How do you bind a surface that is both greasy and acidic? This site on the His-Xaa-Ser system protein HxsD, from Sphingobacteriaceae, presented aromatic rings, scattered carboxylates and a strand with backbone groups available for hydrogen bonding. A binder had to cover the rings without leaving buried polar groups short of partners.

The target sequence was: MTNFVRGSISIDADLIIIQDVLVEYKYIEEWEKGFDSFKELHVSNAMKTIVHWDIEHDIDYIFSVKENKGGILLELMVGDLTTRLNEKYNLEAQQHYVDNVLCRIKSISERLQVATKQVIYTS

The starting design, a 78-residue minibinder, was: MIETRSYVKGKYLIVINFEKWESGYLKEATVFVIDIKTGLVLATRIVFFPPNTKLDEETLKKVEKVVDRAIRDIEAEQ

Predicted structure:
Amino acid sequence: MTNFVRGSISIDADLIIIQDVLVEYKYIEEWEKGFDSFKELHVSNAMKTIVHWDIEHDIDYIFSVKENKGGILLELMVGDLTTRLNEKYNLEAQQHYVDNVLCRIKSISERLQVATKQVIYTS
Amino acid sequence: MIETRSYVKGKYLIVINFEKWESGYLKEATVFVIDIKTGLVLATRIVFFPPNTKLDEETLKKVEKVVDRAIRDIEAEQ
């Protein structure tokens, strides 16, 4: 039985836009509603692995970005890497959180992609 | 506005740049872990603060956790 919750979503936006949405404070506070704890950001694997560490609760939110022919696949994995099992209730709530966060990141990224194209046409 | 703190921890020089909102509350911090002998930056970490966070002793303790984890990461790769 695994202690990790994971989800994925396809995003129709440039890699650089998605990475910016994942690392910039102004976007993070938009997609992570209830931003009420200390967060640490760590980036690795040429910005294809981005970890948000919730310092207060000692939980890693691990984003993996994969480039495919038709777009970008964003995966989010959330779990207690140590031993704390919180169990039946937490798994369902964590899955709902994962799904909602991925949807918000997608929405922001695709909105920014469209806005970028509109700026080019109007300049 | 940026407020910088620095100190030595073991064989590392720690430098932390605290960025503040106009209100004076903390927005984010950048933590550098530097090899004191070579001056090479070994790790960089970004910390985001919740609303109305002050630069006080409690906040510094939480940022110290970031420093400690960064050092553990560096030493695990050696």

Every structure and outcome here came from computational prediction of the complex, with nothing measured in the lab.

Initially, the binder's fourth strand paired with the target's backbone at K39 and L41. Along that strand, binder R45 formed a salt bridge with target E40, and binder F48 nestled among target Y25, I28, F35, K39 and L41. The binder's first helix covered target F38, W53 and I55. Each candidate carried several binder edits and was compared with the parent, the best design up to that point.

The first candidate changed E to T at position 28, R to G at position 45 and R to Y at position 69. The predicted effect was strongly negative, and no reliable binding pose emerged. The two arginines had formed salt bridges with target E40 and D60, which neither replacement could make. Glycine may also have loosened the pairing strand.

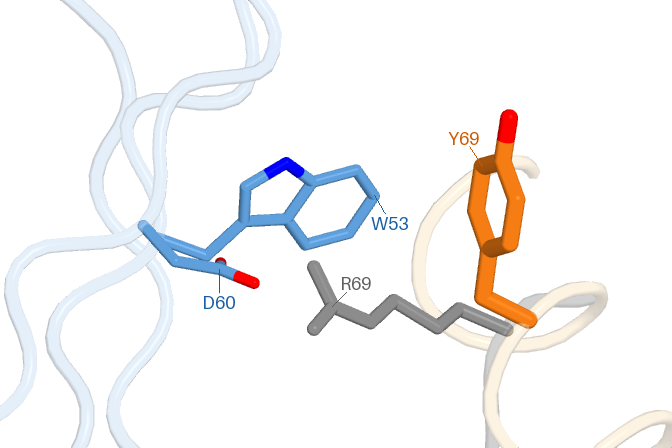
R to Y at position 69, overlaid on the parent's pose, with the old side chain gray, the new one orange, and target W53 and D60 blue. The close-ups each come from a single predicted structure, whose polar contacts are dashed; only those that persist from model to model count as bonds in the text.

Next came F to W at position 48 and V to L at position 66, with a large negative predicted effect. The binder could not be placed with confidence. Its F48 had occupied a hydrophobic pocket and its V66 had rested against target E40 and I55, so the larger replacements may have crowded the interface.

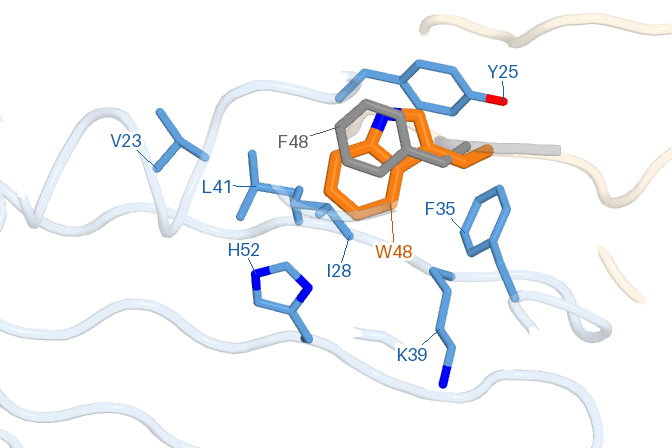
F to W at position 48, among target Y25, I28, F35 and L41.

Changing P to V at position 51 and R to S at position 69 had a negative predicted effect. Valine, like proline, only grazed target F35. Serine still touched target W53 but gave up the salt bridge to D60, a plausible cost. Binder R45 also slipped off target H42.

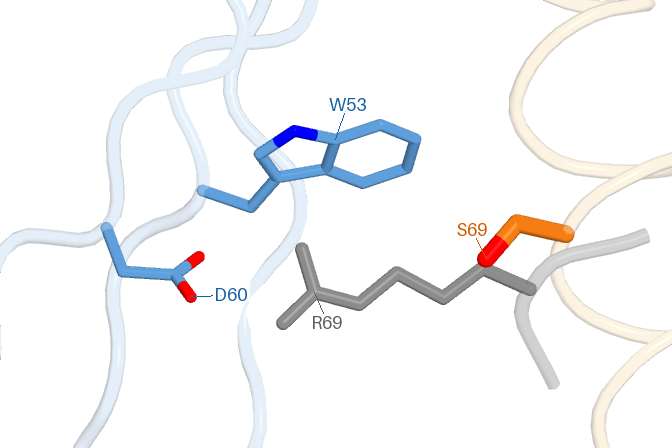
R to S at position 69, beside target W53 and D60.

The fourth candidate changed E to Q at position 28 and P to R at position 51, and its predicted effect was positive. Where proline had brushed target F35, arginine formed a salt bridge with target E29, and binder T53 settled against target F38. Position 28 kept its faint contact with target Y25. The added charge pair seemed the likeliest explanation, though the edits were not separated. Both were carried forward in the new parent.

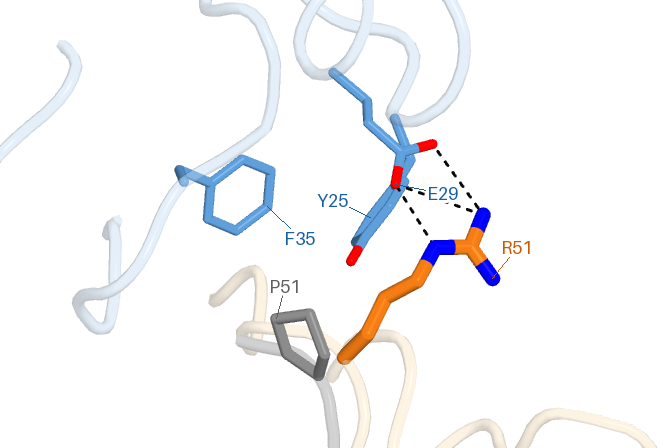
P to R at position 51, with target Y25, E29 and F35.

On that parent, R to I at position 45, F to V at position 49 and R to Y at position 69 were predicted to have a sharply negative effect. No dependable pose was found. The edits removed the positive partners of target E40 and D60, along with a ring that had leaned on target F38.

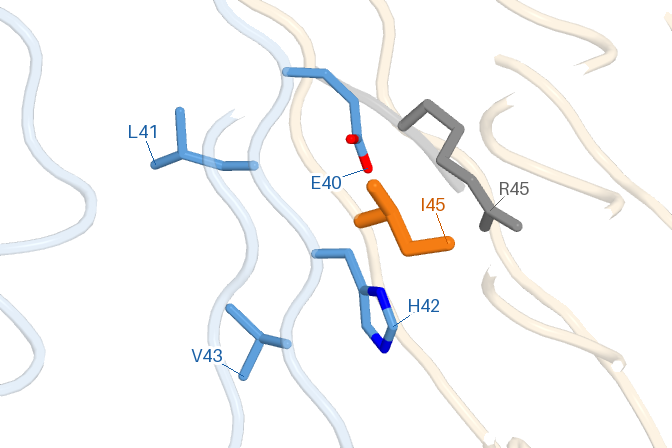
R to I at position 45, near target E40, L41 and H42.

For W to M at position 21 with F to L at position 48, the prediction was strongly negative. Methionine scarcely reached target Y25, which tryptophan had rested against. Leucine kept the backbone hydrogen bond to target K39 and most of the pocket but lost target I28, while binder T53 left target F38. Shrinking two aromatic neighbours of target Y25 at once may have left it poorly covered.

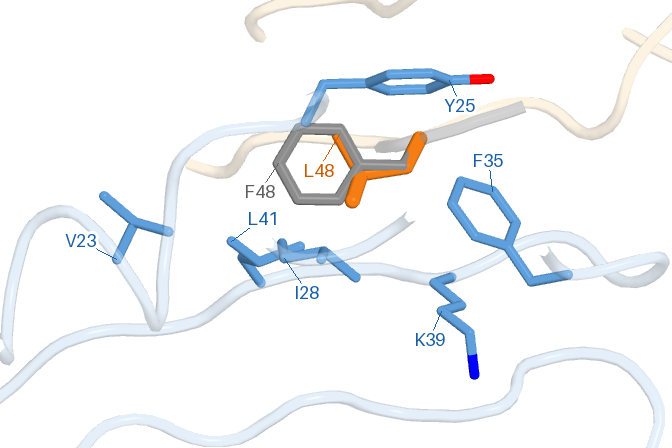
F to L at position 48, surrounded by target Y25, I28, F35 and L41.

The seventh candidate combined P to Y at position 50 with R to Y at position 51. Its predicted effect was heavily negative, leaving the pose uncertain. Proline had fitted against the target loop from F35 to F38, and arginine had paired with target E29. Two bulky, neutral rings probably suited neither role.

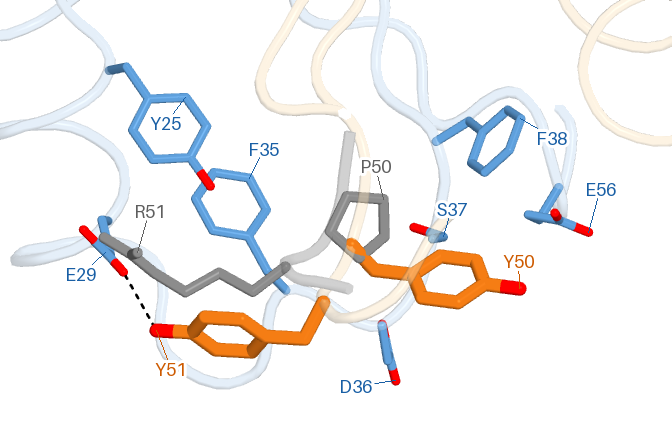
P to Y at position 50 and R to Y at position 51, by target E29, F35 and F38.

Q to N at position 28 and R to S at position 45 together had a large negative predicted effect. Serine hardly reached target E40, losing both the salt bridge and the contact with target H42. Asparagine made no consistent contact, and neighbouring binder K27 came away from target Y25, so the interface thinned in two places.

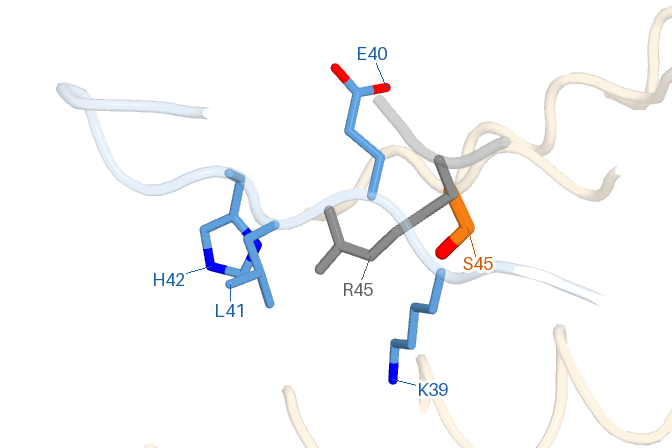
R to S at position 45, opposite target E40 and H42.

With F to Y at position 18, I to T at position 46 and F to L at position 48, the predicted effect was roughly neutral, and the parent stayed. Position 18 had no stable target contact either way. Threonine preserved both the packing and the backbone hydrogen bond with target L41, while leucine again lost only target I28. Leucine could evidently be tolerated at position 48, which cast suspicion on the earlier loss of binder W21.

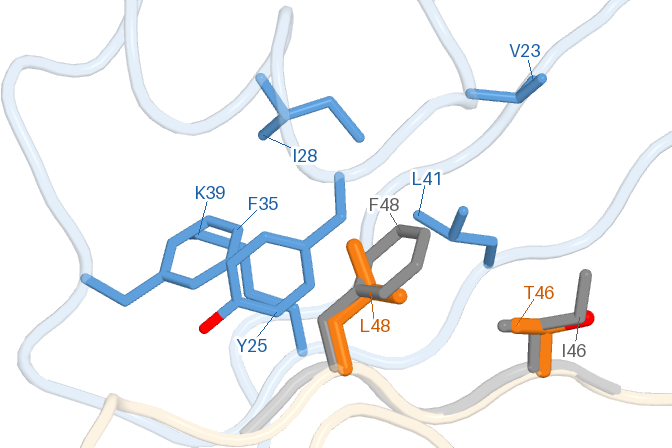
F to L at position 48 and I to T at position 46, with target Y25, F35, K39 and L41.

The tenth candidate changed R to K at position 51 and T to L at position 59. The predicted effect was strongly negative. Lysine still formed a salt bridge with target E29, and leucine lay against target F38 as threonine had, so the contacts did not explain the drop.

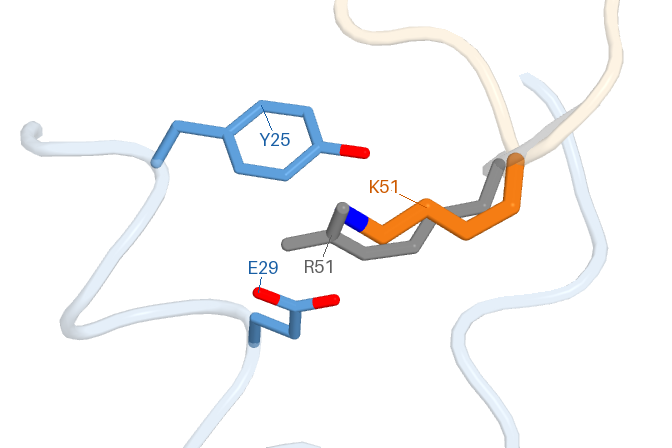
R to K at position 51, near target Y25 and E29.

Then came Q to E at position 28, I to K at position 46 and T to V at position 59, for a negative predicted effect. These positions kept their respective contacts with target Y25, L41 and F38, but binder T53 lost its hold on F38. Placing charged lysine against the target's oily L41 may have added a cost.

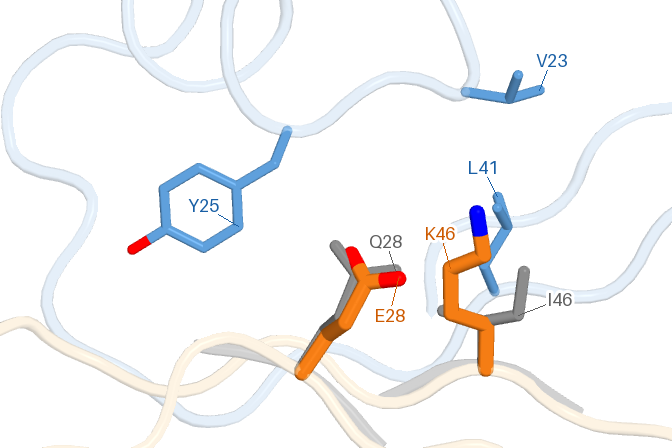
I to K at position 46 and Q to E at position 28, with target V23, Y25 and L41.

Changing K to L at position 27, T to S at position 53 and K to A at position 65 gave a steeply negative prediction. Leucine stayed against target Y25, but serine lost target F38, and alanine traded packing on target I55 for a glancing touch of W53. Although binder F48 gained contact with target K39, binder F49 lost its backbone hydrogen bond to target Y25. Binder E58 also came close to target E56, where the like charges may have repelled.

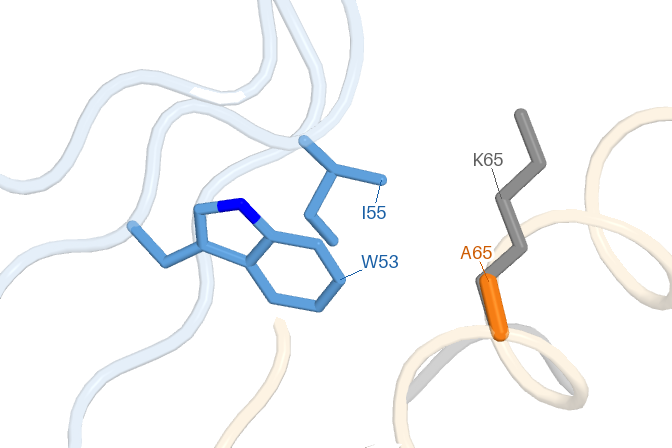
K to A at position 65, beside target W53 and I55.

The thirteenth candidate changed T to P at position 30, F to E at position 32 and F to L at position 48. Its predicted effect was positive, and all three edits passed into the new parent. The contacts offered no clear reason. Positions 30 and 32 made no lasting target contact before or after, leucine held target Y25, F35 and L41 without I28, and binder I46 stopped packing against target L41. The two edits in the third strand may have acted indirectly, through the binder's own sheet.

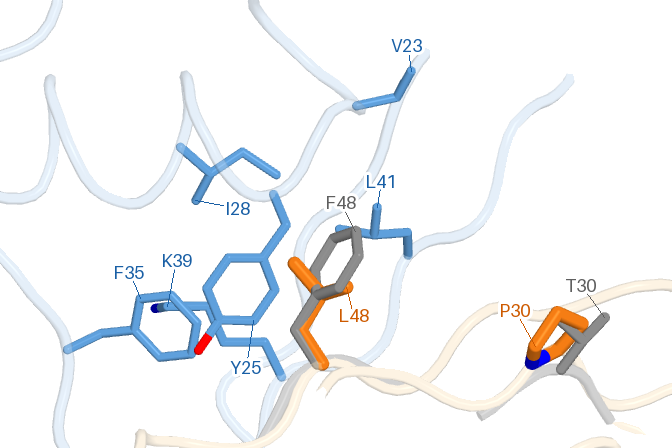
F to L at position 48 and T to P at position 30, with target Y25, I28, F35 and L41.

From there, R to Q at position 45, L to H at position 48 and K to Q at position 62 had a strongly negative predicted effect. The complex had no trustworthy pose. Neutral glutamines could not replace the salt bridges to target E40 and E56, and histidine was probably too polar for the pocket that leucine had occupied.

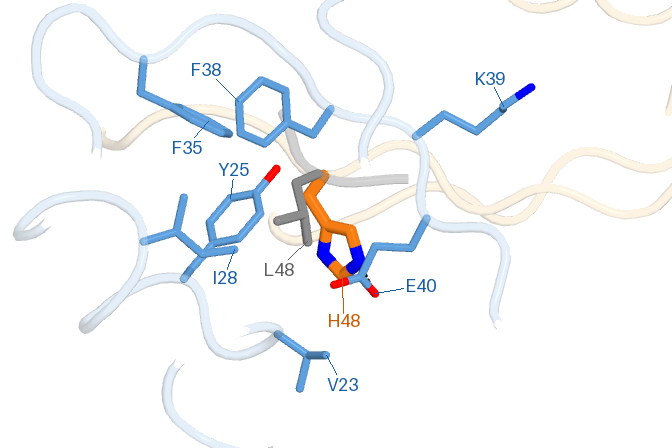
L to H at position 48, among target Y25, I28, F35 and K39.

Another candidate made the edits R to K at position 45, L to A at position 48 and P to L at position 50. The prediction was deeply negative, with the binder's placement unresolved. Lysine retained a positive charge for target E40, but alanine offered little to fill the pocket, and leucine lacked the rigid proline ring that had fitted the target's loop.

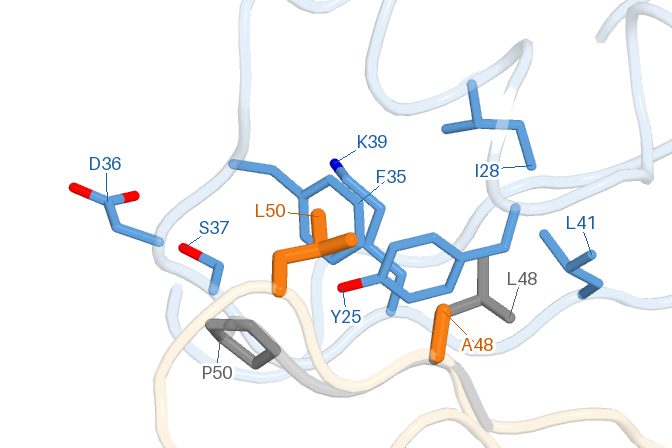
P to L at position 50 and L to A at position 48, overlaid on the parent's pose near target F35, D36, S37 and L41.

L to E at position 40 and P to K at position 50 produced a large negative predicted effect. Binder position 40 stayed out of steady contact. The new lysine formed a salt bridge with target E56, but kept only D36 and F38 of the four target loop residues that proline had touched. Binder K62 also stopped packing against target E56. The new charge pair apparently did not make up for the lost fit.

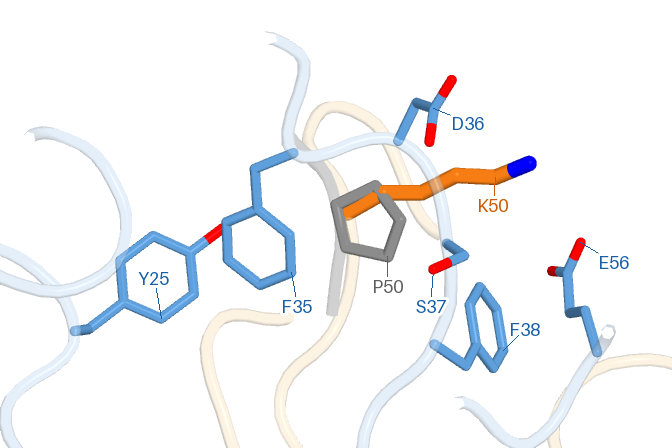
P to K at position 50, with target F35, D36, S37, F38 and E56.

For R to E at position 45 with F to Y at position 49, the predicted effect was severely negative. The binder slid along the target strand: its I46 paired with target F38 instead of L41, and its L48 paired with target D36. The new glutamate hydrogen bonded to target S37, perhaps pushed away by target E40. Binder W21 and K27 both left target Y25, which the new tyrosine only skimmed.

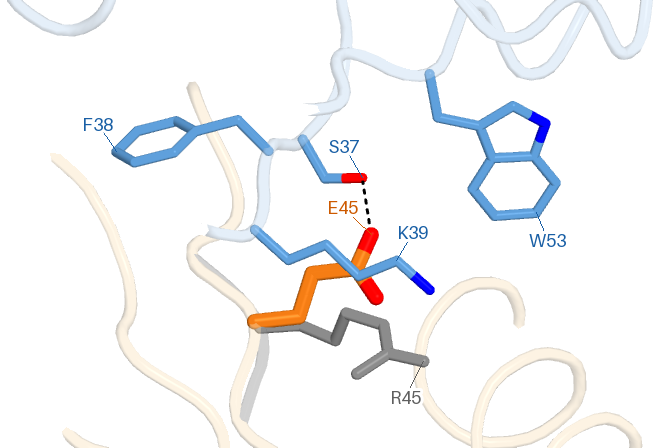
R to E at position 45, with the parent overlaid on the candidate's pose near target S37, F38 and K39.

The eighteenth candidate changed R to S at position 45 and R to T at position 51, with a strongly negative predicted effect. Serine hydrogen bonded to target E40, but that salt bridge was gone, as was the one to target E29. Binder V66 gained target W53, while binder P50 lost target F35. One hydrogen bond seemed a poor substitute for two charge pairs.

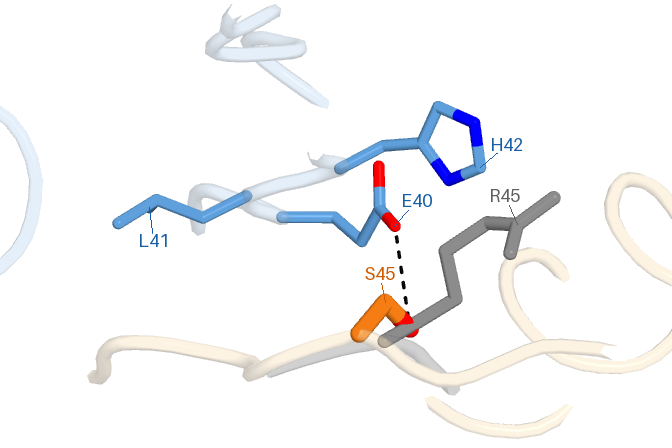
R to S at position 45, alongside target E40, L41 and H42.

F to E at position 49 and R to N at position 51 were predicted to have a large negative effect. No convincing pose remained. The edits removed a ring from beside target F38 and the positive partner of target E29, while adding a negative charge that this acidic site probably disfavored.

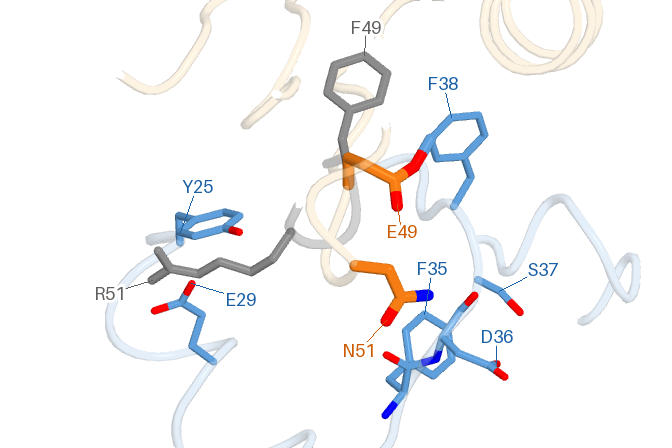
F to E at position 49 and R to N at position 51, near target Y25, E29 and F38.

The best design overall was the thirteenth candidate: MIETRSYVKGKYLIVINFEKWESGYLKQAPVEVIDIKTGLVLATRIVLFPRNTKLDEETLKKVEKVVDRAIRDIEAEQ

It carried E to Q at position 28, T to P at position 30, F to E at position 32, F to L at position 48 and P to R at position 51. Against the start, the combined predicted effect was strongly positive, and the interface was modelled with confidence.

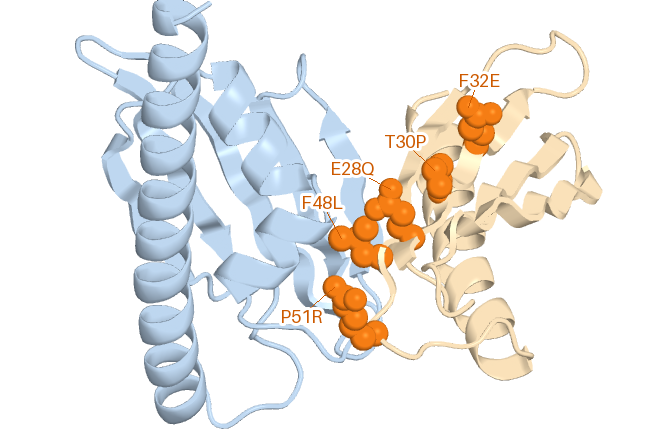
The final complex, with the target pale blue, the binder pale orange and the side chains that differ from the start as orange spheres.

Because edits always came in groups, the lessons for single positions remained inferences. The predictions favored a binder strand held in register, with positions 46 and 48 bonded to the backbone of target L41 and K39. They favored leucine or phenylalanine at binder position 48, tryptophan at 21 against target Y25, phenylalanine at 49 against target F38, and proline at 50 against the target's loop. Binder T53, T59, K65 and V66 completed the cover over target F38 and I55.

Around that core, the predictions favored positive side chains facing the target's acids: binder R45 for target E40, R51 for E29, K62 for E56 and R69 for D60. They disfavored every candidate that replaced one of those arginines, even with lysine. The other things to avoid, on the same predicted evidence, were a very large, tiny or polar side chain at binder position 48, the loss of proline at 50, and negative charge at 45 or 49.